User: The target is an N-acetylmuramoyl-L-alanine amidase from Thermoactinomycetaceae.

Target sequence: MERRICIDPGHGGADTGVIAFGLEEKEICLDIACRVREYLSMQGVEGRLTRSEDVALTWLERARRAEEFEAEVMISLHLSGSSDHQDSGFESYIGGCAGLTERSLQSWLHNHIAAFFRPFGIWDRGKKYDSTGAFPLLDEAVCPVIQLQLFFLTHPEEKRWCRHRPFREALAYAIAEGAIALLQQKSVK

Starting nanobody, numbered sequentially along the chain: EVQLLESGGGLVQPGGSLRLSCAASGRTFSLLIMAWFRQAPGKERELVSEISISGSTHYADSVKGRFTISRDNSKNTLYLQMNSLKPEDTAVYYCNAITLRGFNFEYYWGQGTLVTVSS

The two are predicted to dock like this:
């Protein structure tokens, strides 16, 4: 049975996400998502993007595409932004209604990625829950969804790493490895 | 340690074609980006083209449309197809690879292969 992961690059089309320093969240998320899919494929894991081009999607459409794909998990990619350009770091979210299974999956993926970020000076803001329902996708999708807020595009040092092509490749590799490890945990009984 | 070995250089007439290869061997971590650089006599080494493990490519303006970079990730082998060669393409061509070892990006270079384009 081939393992299946849905990769959800945030925003798209007229929804740019965060814009800072001439960079757009939607473009960075798509680029990283494509790299993650390729790494998954190299490891025998089937990855599907909710979008593979610059188009807008609703959270409902993202959920339906993951369901059609029969994804075991969805990993949603986002960047953070703040009017305080000193805000920085990596964080992840699961839904406010998430149970122990989703919390365990979040921990495996989050901790793997946080370890990757540490030597680059991107600190760990922690694992969080969407208690206010700001991200309906997290509770409404059929499969577990983990949303990654990879780093702050508005932070001058963190955005510098995002321009560094080897960093994007290494980050995509870390996300893919974390996702594979997460799948192995789902299989253990 | 990664070792890079270039091959395929030689003498060719203007308008001709050559295909360069670079094989990576040794203990190979993920080769995140592989690239071709060149150094003409009396000039600084310059980037010709690069390709990431995800397939993302970049080309110097002077070679766009004439050169094609590719890689075979299963063999950790990099290629450069050079068409419509000009005398100004004469240079030693170097293979470059970038890995992440532990927490540091490491850069590896080959010994180079000479390409001469002359009448």
């Amino acid at each position: 049975m081939e393992r299946r992961i849905c990769i959800d690059p945030g925003h798209g089309g007229a929804d740019t996400g965060v814009i800072a320093f001439g960079l757009e969240e939607k473009e960075i998320c798509l680029d990283i998502a494509c790299r993650v899919r390729e790494y998954l494929s190299m490891q025998g894991v089937e990855g599907r993007l909710t979008r593979s081009e610059d188009v807008a999607l609703t959270w409902l459409e993202r959920a339906r595409r993951a369901e059609e794909f029969e994804a075991e998990v969805m990993i949603s990619l986002h960047l953070s932004g703040s009017s305080d350009h000193q805000d920085s770091g990596f964080e992840s979210y699961i839904g406010g209604c998430a149970g122990l299974t989703e919390r365990s999956l979040q921990s495996w993926l989050h901790n793997h990625i946080a370890a990757f970020f540490r030597p680059f000076g991107i600190w760990d803001r922690g694992k969080k829950y969407d208690s206010t329902g700001a991200f309906p996708l997290l509770d409404e999708a059929v499969c577990p969804v983990i949303q990654l807020q990879l780093f702050f595009l508005t932070h001058p040092e963190e955005k510098r790493w995002c321009r560094h092509r080897p960093f994007r490749e290494a980050l995509a590799y870390a996300i893919a490895e974390g996702a594979i490890a997460l799948l192995q945990q789902k299989s253990v009984k | 340690e990664v070792q890079l070995l270039e091959s395929g250089g030689g003498l060719v007439q203007p308008g001709g074609s050559l295909r360069l290869s670079c094989a990576a061997s040794g203990r190979t971590f993920s080769l995140l980006i592989m690239a071709w650089f060149r150094q003409a006599p009396g000039k600084e080494r310059e980037l010709v083209s690069e390709i990431s493990i995800s397939g993302s490519t970049h080309y110097a303006d002077s070679v766009k449309g004439r050169f094609t970079i590719s890689r075979d990730n299963s063999k950790n082998t990099l290629y450069l197809q050079m068409n419509s060669l000009k005398p100004e393409d004469t240079a030693v061509y170097y293979c470059n690879a970038i890995t992440l070892r532990g927490f540091n990006f490491e850069y590896y270079w080959g010994q180079g292969t000479l390409v001469t384009v002359s009448s």

Model: Every structure and every effect on binding here is a computational prediction rather than a measurement.

User: What happens with S56I and H58Y in the binder's CDR2, plus L100F in CDR3?

Model: This mutant is expected to reduce affinity sharply. In the starting design, S56 only grazes the target's R35, H58 its R165, and L100 its F116 and A170. With all three enlarged, no reliable binding pose emerges, and no single change can be blamed.

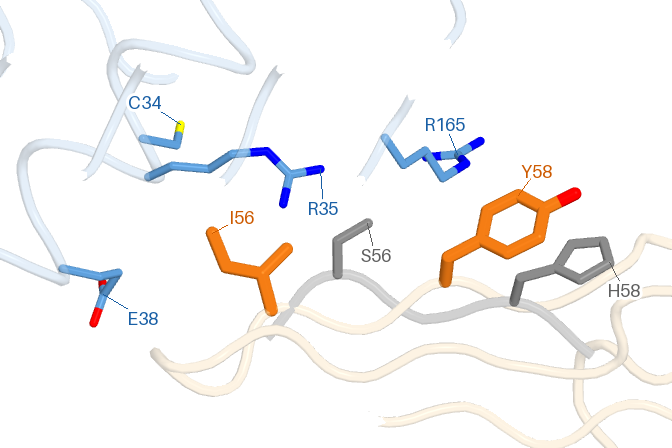
S56I and H58Y near target C34, R35, E38 and R165, with old side chains in gray, new ones in orange and target residues in blue. Each close-up shows one of several predicted models, with close polar atoms joined by dashes; the discussion ignores those that don't recur across predictions.

User: What about S56I with L32I in CDR1 and N104Q in CDR3?

Model: The combination is computed to be unfavorable. Binder residue 32 moves from the target's E169 and A170 to its P166, I56 rests against target R35, and residue 104 has no lasting contact in either form. The binder's I53 and S54 gain backbone hydrogen bonds to target E169, but I53 leaves target M42 and binder F105 leaves target A170. With gains and losses mixed, the contacts offer no clear cause.

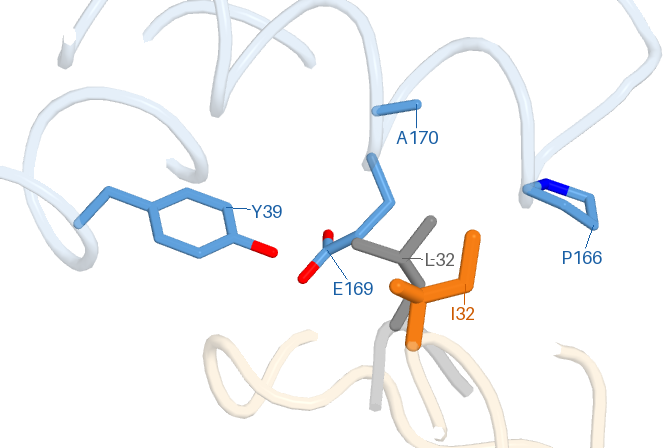
L32I with target Y39, P166, E169 and A170.

User: How do E50L and S54R in CDR2 fare, together with Y107K in CDR3?

Model: They are predicted to destabilize the complex severely, leaving no dependable pose. Originally, E50 forms a salt bridge with target R165, S54 lies against target R35 and hydrogen-bonds to target E169, and Y107 brushes target H164. Leucine cannot make that salt bridge, and R54 would put a long, positive side chain beside R35. Either could matter, as could the lysine.

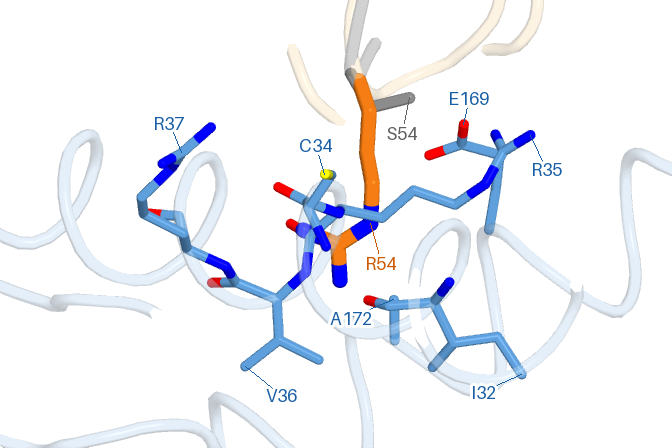
S54R overlaid on the starting pose, near target R35, V36 and E169.

User: And S56Y alone?

Model: It is expected to hurt badly. The serine makes only glancing contact with target R35, yet with tyrosine the binder has no convincing placement. Isoleucine here can still give a docked complex, so the longer, rigid ring may be more than this spot can hold.

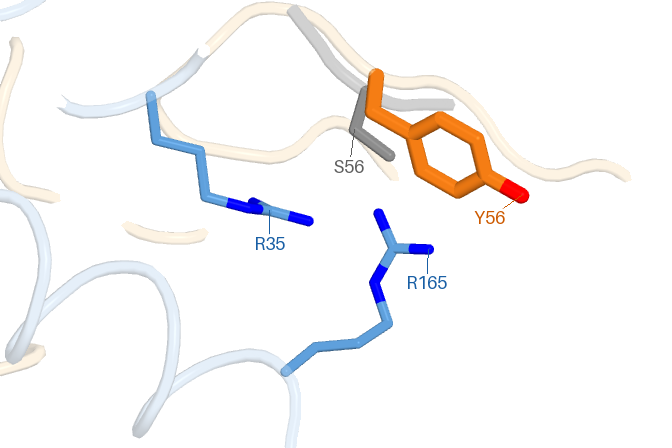
S56Y overlaid on the starting pose, with target R35 and R165.

User: What does F103V do in CDR3?

Model: The prediction is reduced affinity. Both phenylalanine and valine sit against the target's P119, so the partner is unchanged. Aromatic rings stack well on proline, and the smaller valine probably covers less of this nonpolar surface.

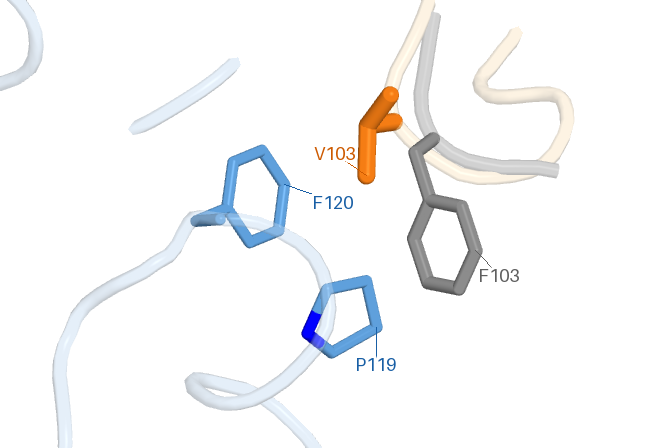
F103V with target P119 and F120, the old binder overlaid on the new pose.

User: Suppose S52G in CDR2 is combined with S56I and L100F.

Model: That is expected to hurt. S52 hydrogen-bonds to target E169, whereas glycine has no hydroxyl and hardly reaches it. I56 settles against target C34, R35 and E38, and F100 against target A170 and Y173. The backbone of binder residues 53 and 54 gains bonds to E169, but binder L32, I33 and I53 lose touch with target A170, R165 and M42, respectively. The missing hydroxyl is a plausible cost, though it is not isolated.

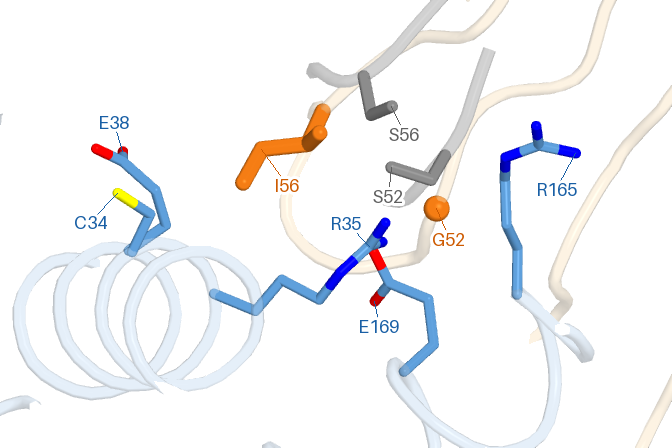
S56I and S52G with target C34, R35, E38, R165 and E169.

User: What about S52W, H58V and F103V?

Model: Together they are computed to be strongly unfavorable, and no trustworthy pose is found. Tryptophan replaces the small hydroxyl bonded to target E169 with a bulky ring system, while the valines shorten the side chains near target R165 and P119. F103V is already predicted to hurt alone, and the share of the other two is unknown.

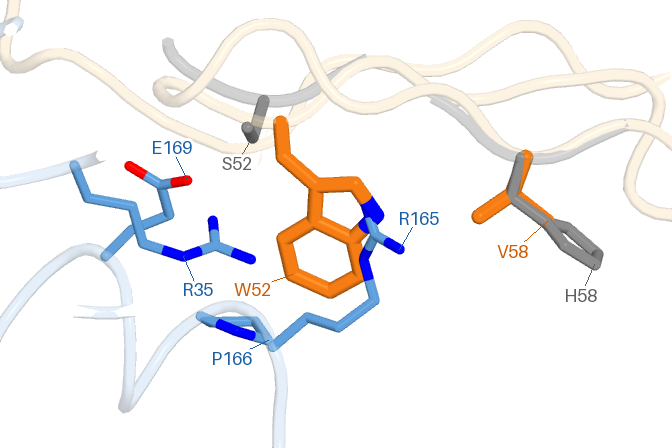
S52W and H58V overlaid on the starting pose, with target R35, R165, P166 and E169.

User: And L32I with S54Q and T57Y in CDR2?

Model: A large drop in affinity is predicted. Beforehand, L32 lies on target E169 and A170, S54 fits between target R35 and E169, and T57 has no persistent contact. The mutant has no well-defined pose. Glutamine may be too long for the serine's niche, but the other changes could also contribute.

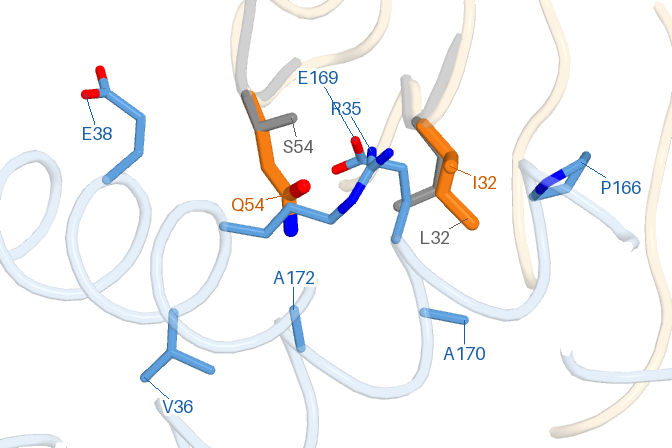
S54Q and L32I overlaid on the starting pose, with target R35, E38, P166, E169 and A170.

User: How about I33P in CDR1, with H58F and F105Y in CDR3's direction along the chain?

Model: This set is predicted to destabilize the complex greatly. In the starting design, I33 rests on target R165 and P166, H58 in CDR2 skims R165, and F105 in CDR3 nestles among target F120, H164, P166, F167 and A170. No credible pose remains. Proline could distort the backbone, and tyrosine would bring a hydroxyl into a largely nonpolar pocket, but these effects cannot be separated.

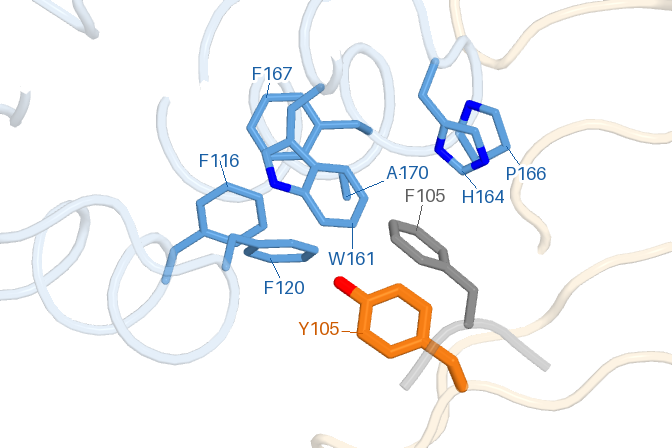
F105Y overlaid on the starting pose, with target F116, F120, H164, P166, F167 and A170.

User: What does Y107I do by itself?

Model: It is expected to reduce affinity steeply, with no reliable pose. Y107 only brushes the target's H164, so the contacts do not explain this. The tyrosine might instead support the shape of CDR3.

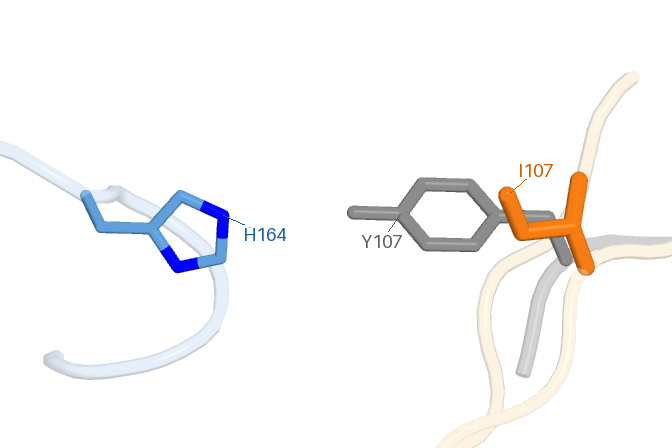
Y107I overlaid on the starting pose, with target H164.

User: What about L32I with I53R in CDR2 and G102N in CDR3?

Model: This mutant is expected to enhance affinity and becomes the best design so far. I53 lies against target Y39 and M42. R53 gives up M42 but keeps Y39, adds a hydrogen bond to it, and bonds to target E169 through its backbone. I32 shifts to target P166, and residue 102 has no stable contact before or after. Nearby, binder S54 gains contact with Y39 and a backbone bond to E169, and binder S56 hydrogen-bonds to target R35, while binder I33 and F105 lose target R165 and A170, respectively.

Arginine plausibly suits a tyrosine neighbor, offering both a long stem and a polar tip. Still, none of the three changes is isolated, and all are carried forward.

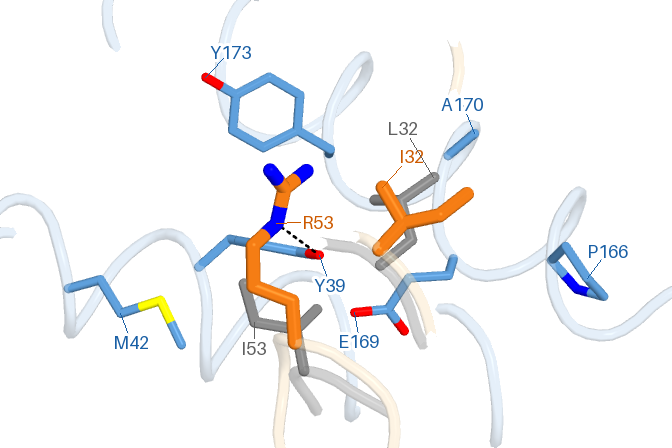
I53R and L32I with target Y39, M42, P166, E169, A170 and Y173.

User: On that design, what do R53Y, H58W and F103L do?

Model: They are computed to be highly unfavorable. In the best design so far, R53 hydrogen-bonds to target Y39, H58 lies against target R165, and F103 covers target P119 and F120. The mutant cannot be placed with confidence. Losing the ring at 103 echoes F103V, although the new rings at 53 and 58 may also fit poorly.

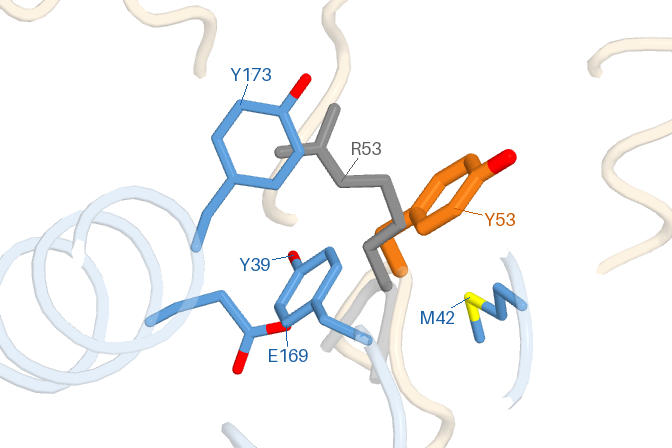
R53Y with target Y39, M42, E169 and Y173.

User: And L100F alone?

Model: It is predicted to stabilize the complex, making this the new best design so far. L100 now rests on target F120, and phenylalanine extends that contact to target F116 and A170. Binder F105 also regains A170. The larger ring likely fills this aromatic, hydrophobic patch better. The earlier mutants containing L100F may have suffered from their other changes or from their different background.

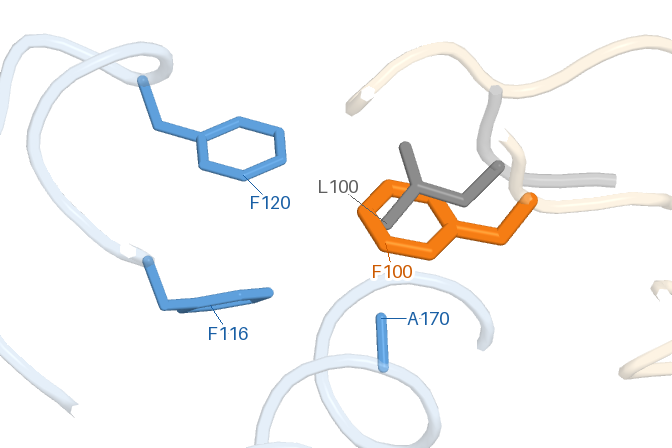
L100F with target F116, F120 and A170.

User: With F100 kept, what does H58Y do?

Model: Predicted affinity is essentially unchanged. Histidine lies against the target's R165, while tyrosine touches it only lightly. The position appears to tolerate this other ring without benefit, so H58 stays.

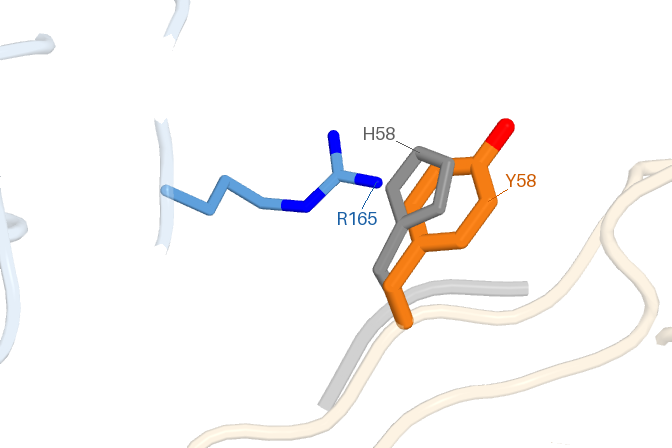
H58Y with target R165.

User: What about H58G?

Model: Glycine is expected to hurt considerably. Most of the contact with target R165 disappears, although binder I33 picks up that residue. Since tyrosine is tolerated with little contact, touching R165 cannot be the whole explanation. A ring may shelter the neighboring salt bridge, or glycine may loosen the binder's strand.

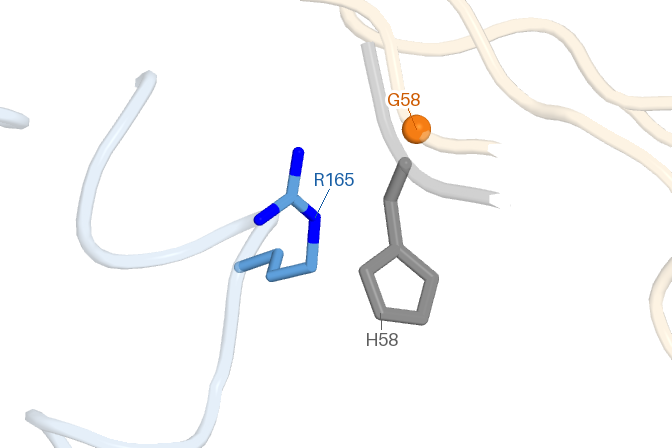
H58G with target R165.

User: How does S54F fare?

Model: It is predicted to be strongly destabilizing, and no dependable pose survives. S54 tucks against target R35, E38 and Y39 and hydrogen-bonds to target E169 through both side chain and backbone. Phenylalanine lacks the hydroxyl and probably crowds the site, consistent with the mutants carrying arginine or glutamine here.

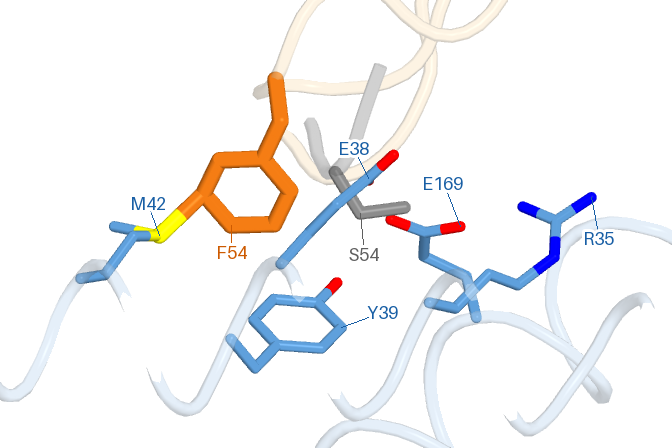
S54F with target R35, E38, Y39, M42 and E169.

User: And I32Y?

Model: Affinity is expected to fall substantially. I32 sits on the target's P166, and with tyrosine no convincing pose is found. Leucine and isoleucine both allow a docked complex, which suggests room for a medium aliphatic side chain but not this large polar ring.

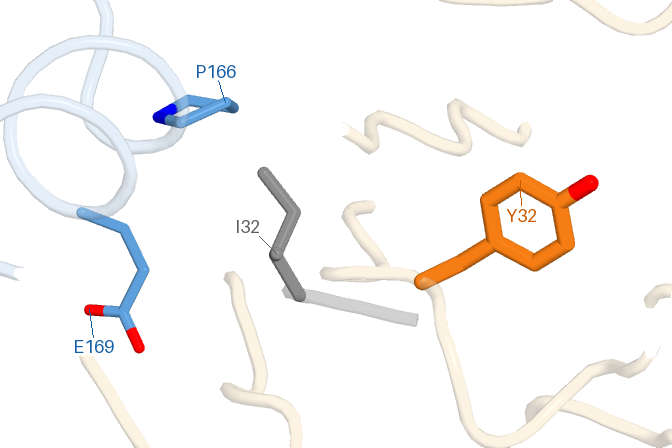
I32Y with target P166 and E169.

User: Which design is best overall, and what does this target want from a binder?

Model: The best carries L32I, I53R, L100F and G102N, and is predicted to bind far better than the start, with a confidently modelled interface.

Its sequence is: EVQLLESGGGLVQPGGSLRLSCAASGRTFSLIIMAWFRQAPGKERELVSEISRSGSTHYADSVKGRFTISRDNSKNTLYLQMNSLKPEDTAVYYCNAITFRNFNFEYYWGQGTLVTVSS

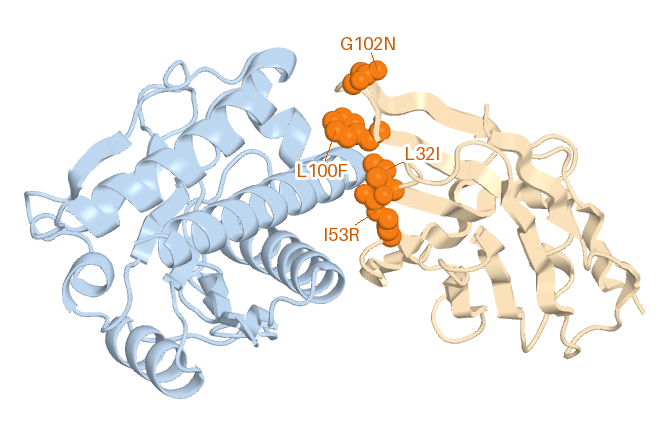
The whole final complex, with the target in pale blue, the binder in pale orange and the side chains that differ from the start as orange spheres.

The predictions favor a hydrophobic CDR3 and a polar CDR2 against a mostly helical surface. Phenylalanines at binder positions 100, 103 and 105 cover the target's F116, P119, F120, F167 and A170, with single changes supporting the rings at 100 and 103. The binder's aliphatic I32, I33 and I98 gather around target P166.

In CDR2, the favored design keeps small hydroxyl side chains at 52 and 54 for target E169, and at 56 for target R35. Its R53 bonds to target Y39, while its acidic E50 and the ring of H58 meet target R165, although the individual worth of R53 and E50 is untested.

The predictions argue against large rings at binder positions 32, 54 and 56, against shrinking F103 or removing the side chain at 58, and against replacing Y107 with isoleucine, however light its contact with the target looks.